The target is a WIF domain-containing protein from Verrucomicrobiota.

Target sequence: MSASLQQLLTEQPPNASGVHEAVARHSEAIFGEFKGILPLLLGKREKGPFINLTLPNTVTESSEALLQTIADLIWVYDLRLISFVSAIRMQDDVTGETSMQALLITADKTHAFFQLPWKLEFDENSDISKFERSTASSDIIPREIWSQLFASKVTPDTRTISYDRLIERFGDAELLPQP

Starting minibinder sequence: MIYFFSYNEILYIFLSLVQMLNSKYMTEEQKEEFIKIIEKSGGDKKKLSEDVKKFLEKNPDLLKKLFAVREIEVN

The predicted pose of the binder on its target:
């Protein structure tokens, strides 16, 4: 195993761009060693350690479920920054054509927003043969979606609802560290 | 329209287990056994798939822990 996420985070400035680069390098190390893409979420708390998880299939099945889970994590753990990487499939609304990429999003409470798409190519066995950083001329996912996740006011009632929803999705409260 | 997805189910599970190596959710014995699977796989996807399946059959508690929220301390 190449460098761990902890080591890569330690090597970067403790700000949104540093976290973004650490997660990018982690994903590239995973690809280099295993030729795979690990969907993960990393969250920086206002106080306490980072939280890090691999997202369950019930979350990744739906963009709505994913965004609600991220919102619930922000609210329960008082996250000031999130960084999220996943494989994505994009469908052109006009032509119906699809393409596949990997995407890293990093967003924080102060409206920092970074995105990093990777261009993917597949070989004849449907294994990923290319994993290269690319650029986009516009936001692949509207940045307003991410900034709105941090804008909501958290109350004791909404925090409790969010925590119960996380338990339901993860299936066991023991999988969730104390807020 | 953008859809998030897992590319390869067994590879996804394997990578999730790799991330678990730095967690409280594996015992030291489980970690040692899984590290041997990594070392022995040699890039053979069929062997890796078989070894991961056997590992999870032997350690069913780990299947639900694949998605545990982990903590990372950074100084």
């Amino acid at each position: 195993m190449s460098a761990s996420l902890q080591q890569l985070l330690t090597e970067q400035p403790p700000n949104a761009s540093g976290v973004h680069e650490a997660v990018a390098r982690h994903s590239e190390a995973i690809f280099g060693e295993f030729k795979g893409i690990l969907p993960l979420l990393l969250g920086k708390r206002e106080k306490g350690p980072f939280i890090n998880l691999t997202l369950p299939n019930t979350v990744t099945e739906s963009s709505e479920a994913l965004l609600q889970t991220i919102a619930d994590l922000i609210w329960v753990y008082d996250l000031r920054l999130i960084s999220f990487v996943s494989a994505i499939r994009m469908q052109d609304d006009v032509t119906g054509e699809t393409s596949m990429q990997a995407l890293l999003i990093t967003a924080d409470k102060t409206h920092a927003f970074f995105q990093l798409p990777w261009k993917l190519e597949f070989d004849e066995n449907s294994d990923i043969s290319k994993f290269e950083r690319s650029t986009a001329s516009s936001d692949i996912i509207p940045r307003e979606i991410w900034s709105q996740l941090f804008a909501s006011k958290v109350t004791p009632d909404t925090r409790t609802i969010s925590y119960d929803r996380l338990i339901e999705r993860f299936g066991d409260a023991e999988l969730l560290p104390q807020p | 329209m953008i859809y998030f997805f897992s590319y390869n189910e067994i590879l996804y599970i394997f990578l999730s287990l790799v991330q678990m190596l730095n967690s409280k959710y594996m015992t030291e014995e489980q970690k040692e056994e899984f590290i041997k699977i990594i070392e022995k796989s040699g890039g053979d996807k069929k062997k890796l798939s078989e070894d991961v399946k056997k590992f999870l059959e032997k350690n069913p508690d780990l299947l639900k822990k694949l998605f545990a929220v982990r903590e990372i301390e950074v100084n």

Every structure and binding outcome described here comes from prediction, and none has been measured.

## Design 1: Arg70Asn

Replacing Arg70 with asparagine, in the binder's second strand, is predicted to be neutral. Arg70 pairs with target Asn52 through backbone hydrogen bonding, and asparagine does the same. Because this pairing uses main-chain atoms, it probably depends little on the length or charge of the side chain. The starting sequence remains the baseline, the best design so far, against which each replacement is judged.

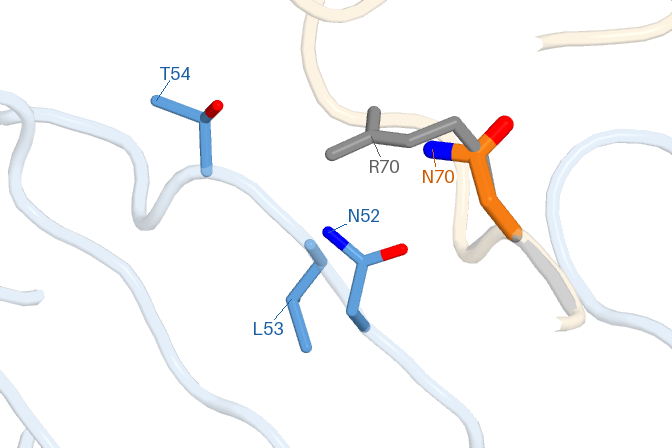
Arg70Asn is shown beside target Asn52, Leu53 and Thr54, with the old side chain in gray, the new one in orange and target residues in blue. Here and below, any dashes link polar atoms that lie close in one sampled model; the discussion ignores those that don't recur across predictions.

## Design 2: Glu71Arg

At the next position in the strand, Glu71Arg is computed to be unfavorable. The binder's glutamate forms a salt bridge with target Arg45 and rests against Pro49 and Pro177. Arginine keeps the Pro49 contact, loses Pro177 and brings a positive charge close to Arg45. Turning an attraction into a repulsion is the likely cause, and the baseline keeps its glutamate.

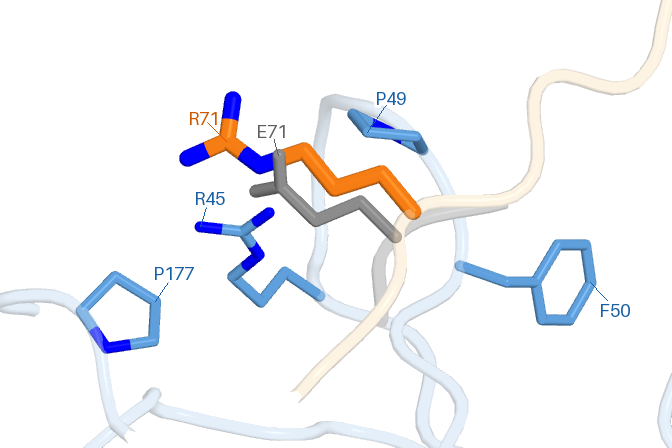
Glu71Arg is shown with target Arg45, Pro49, Phe50 and Pro177.

## Design 3: Val69Asn

Val69Asn, in the binder loop just before the second strand, gives a large predicted loss. Valine sits in a hydrophobic pocket formed by target Ile51, Leu53, Phe170, Leu176 and Pro177, while its backbone hydrogen-bonds to that of Leu175. Asparagine preserves the backbone link and adds a hydrogen bond to the main chain of target Asn52, but it gives up Ile51, Phe170 and Leu176. The added bond apparently cannot pay for placing a polar amide among nonpolar side chains. Valine stays.

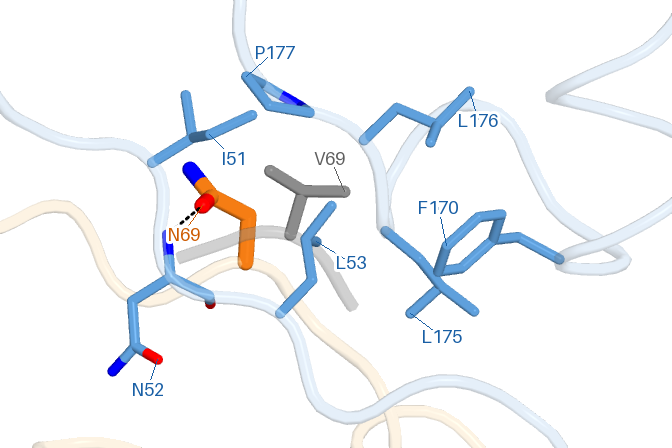
Val69Asn is shown among target Ile51, Asn52, Leu53, Phe170, Leu175, Leu176 and Pro177.

## Design 4: Glu73Asp

Shortening an acidic side chain near the binder's C-terminus, Glu73Asp, is predicted to be tolerated, with no clear gain. Both residues hydrogen-bond through their backbone to target Gln6. The shorter aspartate no longer reaches target Pro49, which suggests that this contact contributes little. The baseline is unchanged.

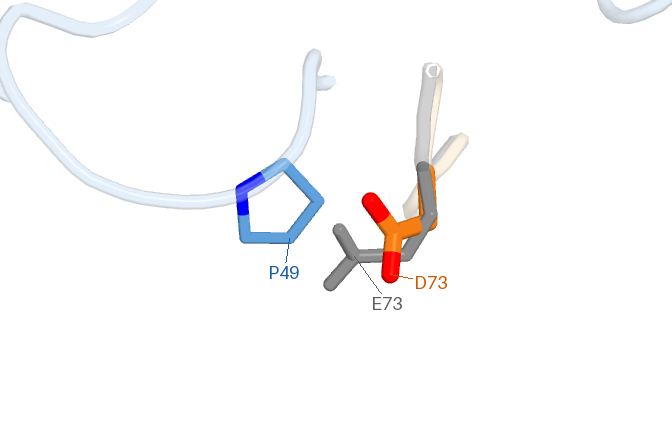
Glu73Asp is shown next to target Pro49.

## Design 5: Tyr25Phe

The loop replacement Tyr25Phe makes no appreciable difference to predicted binding. The binder's tyrosine only grazes target Glu174 and Leu175, and phenylalanine, which lacks the hydroxyl group, makes no consistent contact with the target. A position this peripheral probably has little to lose. The replacement is not carried forward.

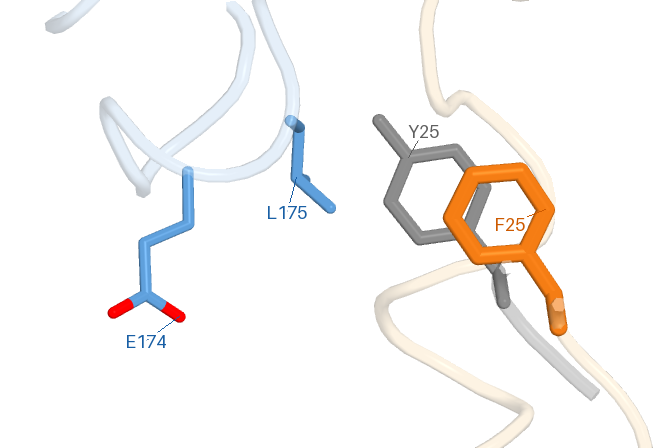
Tyr25Phe is shown near target Glu174 and Leu175.

## Design 6: Ile2Val

In the binder's first strand, Ile2Val is computed to be neutral. Isoleucine lies against target Ile88, Met90 and Ile140, and valine keeps these partners while also touching Ile141. Both side chains are hydrophobic, β-branched and well suited to a strand, so either seems able to cover this nonpolar patch. With no advantage to the change, the baseline retains isoleucine.

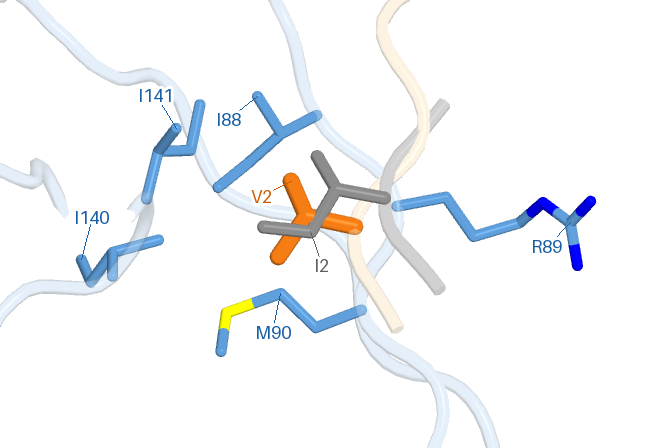
Ile2Val is shown with target Ile88, Arg89, Met90, Ile140 and Ile141.

## Design 7: Ile72Met

Ile72Met, in the second strand, is predicted to be tolerated without improving on the baseline. The binder's isoleucine contacts target Leu5, Gln6 and Asn52 and pairs with the backbone of Phe50. The longer, more flexible methionine preserves all of this and extends to target Leu9. Other contacts come and go across the interface, including the loss of a salt bridge between binder Lys64 and target Asp172. The site appears to accept more than one hydrophobic shape, and isoleucine is kept.

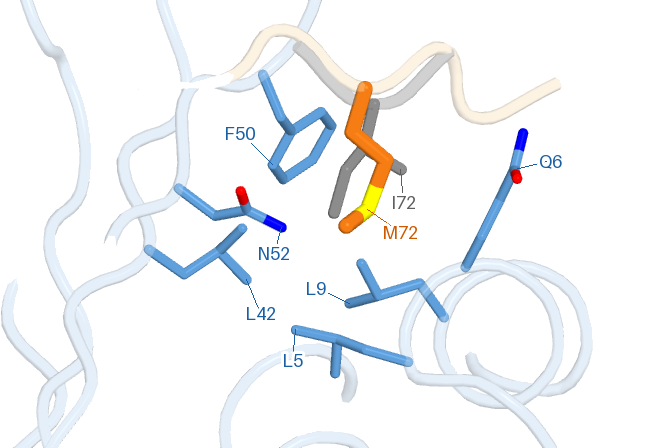
Ile72Met is shown with target Leu5, Gln6, Leu9, Leu42, Phe50 and Asn52.

## Design 8: Ala68Gly

Ala68Gly, in the loop following the binder's fourth helix, is computed to be favorable. Alanine rests against target Leu175, whereas glycine only brushes Asn52, Leu53, Phe170 and Leu175, so the local contacts do not explain the gain.

Glycine can adopt backbone angles that other residues cannot, and it may let the loop settle more comfortably. Binder Tyr12 also shifts, leaving target Pro39, lying against Leu55 and exchanging its hydrogen bond to the Leu55 backbone for bonds to Thr54. Whether that shift contributes is uncertain. The Gly68 design becomes the baseline.

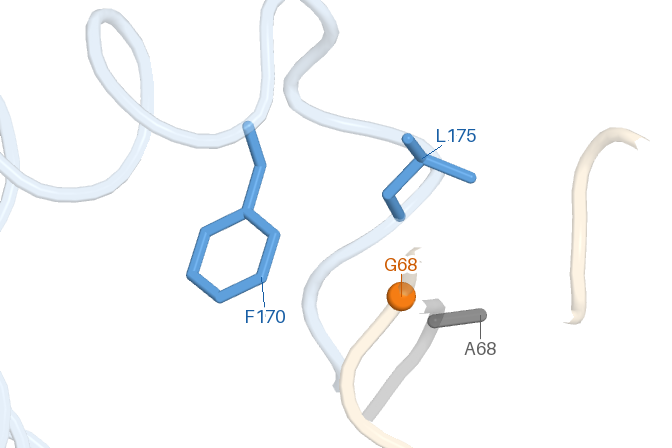
Ala68Gly is shown beside target Phe170 and Leu175.

## Design 9: Leu15Val

In the binder's first helix, Leu15Val is predicted to be severely damaging. Leucine reaches into a largely nonpolar patch made of target Ile30, Phe34, Gly36, Ile37 and Leu38. The shorter valine loses Gly36 and Ile37. Along the same helix, binder Val18 parts from target Phe34 and binder Gln19 from Leu38, although binder Leu11 picks up contacts with the patch.

Valine is hydrophobic too, so the problem is probably one of fit, perhaps compounded by its weaker preference for helices. Leucine stays.

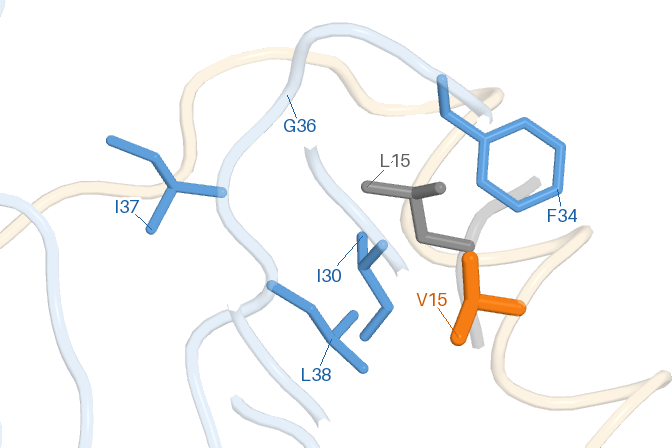
Leu15Val is shown against target Ile30, Phe34, Gly36, Ile37 and Leu38.

## Design 10: Glu73Asp with Gly68 present

Made on the baseline that carries Gly68, Glu73Asp is again computed to be neutral. As before, the binder's backbone hydrogen bond to target Gln6 survives and the contact with Pro49 disappears. The same result in both backgrounds supports the inference that the extra length of glutamate matters little here. The baseline keeps Glu73.

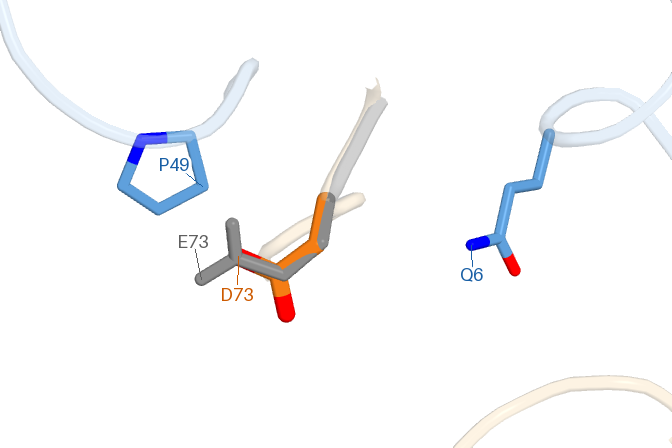
Glu73Asp is shown with target Gln6 and Pro49.

## Design 11: Val69Ser

Val69Ser is computed to be strongly unfavorable. In the current baseline, the binder's valine contacts target Ile51, Phe170, Leu176 and Pro177. Serine loses Ile51 and Phe170, touches Leu53, and adds a hydrogen bond to the Leu175 backbone alongside the existing main-chain link. Further away, binder Tyr12 loses its contacts with target Leu55 and Pro56. As with asparagine, extra hydrogen bonding seems a poor exchange for filling the hydrophobic pocket, and the replacement is dropped.

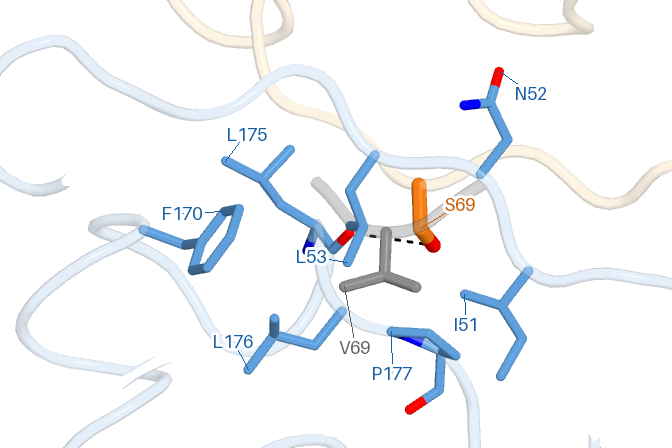
Val69Ser is shown among target Ile51, Asn52, Leu53, Phe170, Leu175, Leu176 and Pro177.

## Design 12: Leu15Tyr

A large predicted loss follows from Leu15Tyr. Tyrosine still touches target Phe34, Gly36 and Leu38 and forms a hydrogen bond to the Phe34 backbone, but it loses leucine's contacts with Ile30 and Ile37. Binder Tyr12, one helical turn away, also loses its hydrogen bonds to target Thr54. Since both a smaller and a larger residue fare poorly, this patch appears to select for leucine's size and shape. The baseline stands.

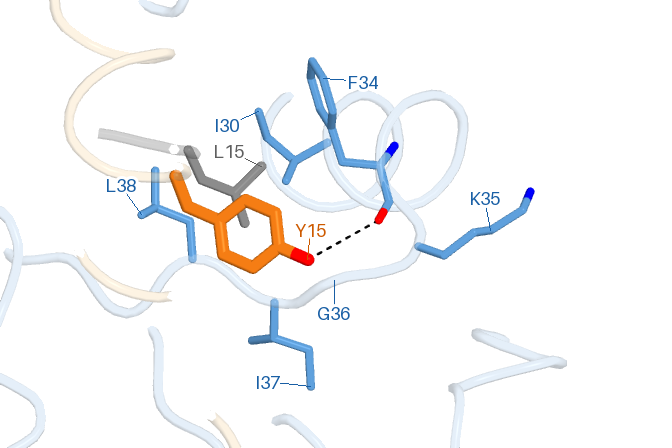
Leu15Tyr is shown against target Ile30, Phe34, Lys35, Gly36, Ile37 and Leu38.

## Design 13: Tyr12Trp

Tyr12Trp, also in the first helix, is predicted to be advantageous. The binder's tyrosine contacts target Leu38, Thr54, Leu55 and Pro56, and hydrogen-bonds to Thr54. Tryptophan gives up Leu38 and the hydrogen bonding but continues to lie along Thr54, Leu55 and Pro56. Meanwhile, binder Arg70 gains a hydrogen bond to target Thr54.

The broader indole ring may cover this stretch of the target more effectively, and the new Arg70 bond may help, though the contacts alone do not establish the cause. Trp12 joins Gly68 in the new baseline.

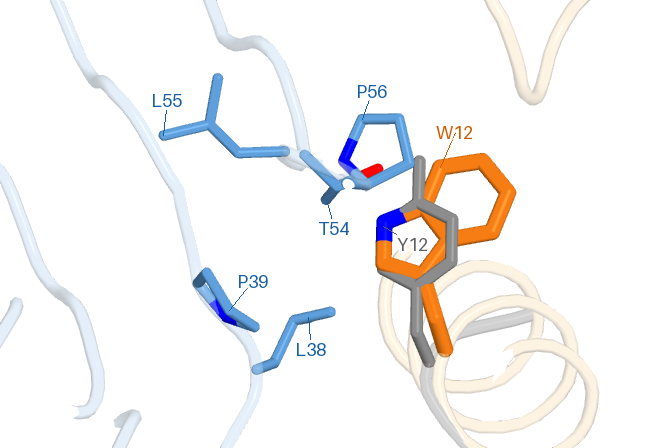
Tyr12Trp is shown with target Leu38, Pro39, Thr54, Leu55 and Pro56.

## Design 14: Val69Pro

Val69Pro is predicted to be highly damaging. Proline is nonpolar and keeps valine's contacts with target Phe170, Leu176 and Pro177, but it loses Ile51 and the backbone hydrogen bond with Leu175. Nearby, binder Lys64 loses its salt bridges to target Asp172 and Glu174.

Proline has no amide hydrogen to donate, and its ring restricts the backbone, either of which could disturb this loop. Asparagine, serine and proline all lose Ile51, suggesting that valine's reach into the pocket matters as well. Valine is retained.

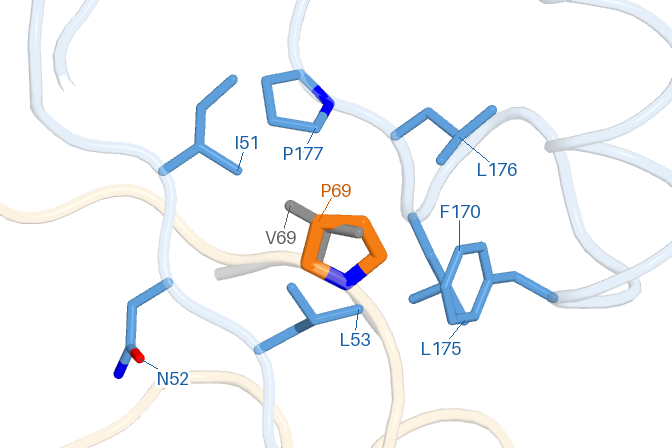
Val69Pro is shown among target Ile51, Asn52, Leu53, Phe170, Leu175, Leu176 and Pro177.

## Design 15: Ser16Lys

For Ser16Lys, in the first helix, the result is a large predicted loss. The binder's serine sits against target Thr54 and hydrogen-bonds to it. Lysine also forms a hydrogen bond with Thr54, but its long side chain lies against Leu38 instead. Binder Trp12 then loses target Leu55 and Pro56 and touches Pro39. The bulkier, charged residue probably crowds the site and displaces the tryptophan, so serine stays.

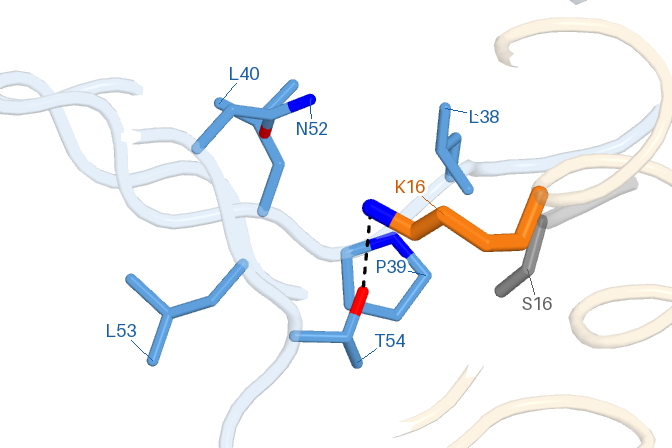
Ser16Lys is shown with target Leu38, Pro39, Leu40, Asn52, Leu53 and Thr54.

## The final design

The best design overall is design 13, which carries Ala68Gly and Tyr12Trp. It shows a large predicted gain over the starting binder, and its interface is modelled with confidence.

Final sequence: MIYFFSYNEILWIFLSLVQMLNSKYMTEEQKEEFIKIIEKSGGDKKKLSEDVKKFLEKNPDLLKKLFGVREIEVN

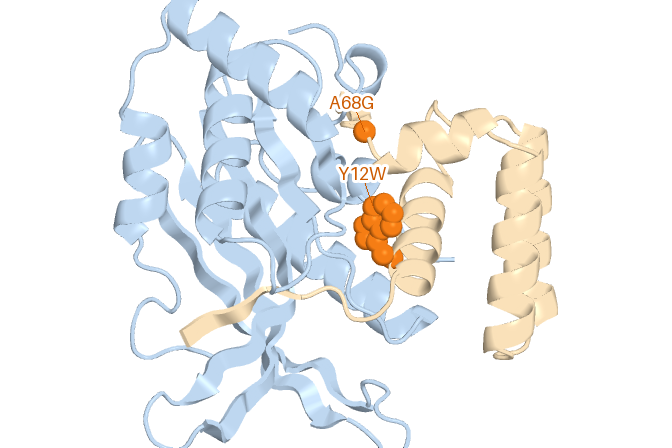
The final complex is shown with the target in pale blue, the binder in pale orange and the side chains that differ from the start as orange spheres.

## What the target wants from a binder

The predictions favor a binder that pairs a strand with each of two target segments, Ala87 to Gln91 and Phe50 to Asn52, and sets a helix against the surface between Ile30 and Pro56. In the first strand, binder Ile2, Phe4 and Phe5 cover nonpolar residues around target Ile88, although the phenylalanines remain untested.

Among the positions tested, the strongest preferences are for valine at binder position 69, filling the pocket by target Ile51 and Phe170 while bonding to the Leu175 backbone; leucine at 15, fitted against target Ile30, Phe34 and Leu38; and a small serine at 16, beside target Thr54. The predictions also favor tryptophan at 12 along target Thr54 to Pro56, glycine at 68, and an acidic residue at 71 facing target Arg45. Binder positions 2, 25, 72 and 73 accept conservative replacements. Position 70 accepts asparagine, though this is tested only before Arg70 gains its bond to target Thr54.

The changes to avoid, on these predictions, are polar residues or proline at binder position 69, a shorter or bulkier side chain at 15, a long charged one at 16, and a positive charge at 71. At the hydrophobic sites around positions 15 and 69, an added hydrogen bond is not predicted to make up for a poorer fit.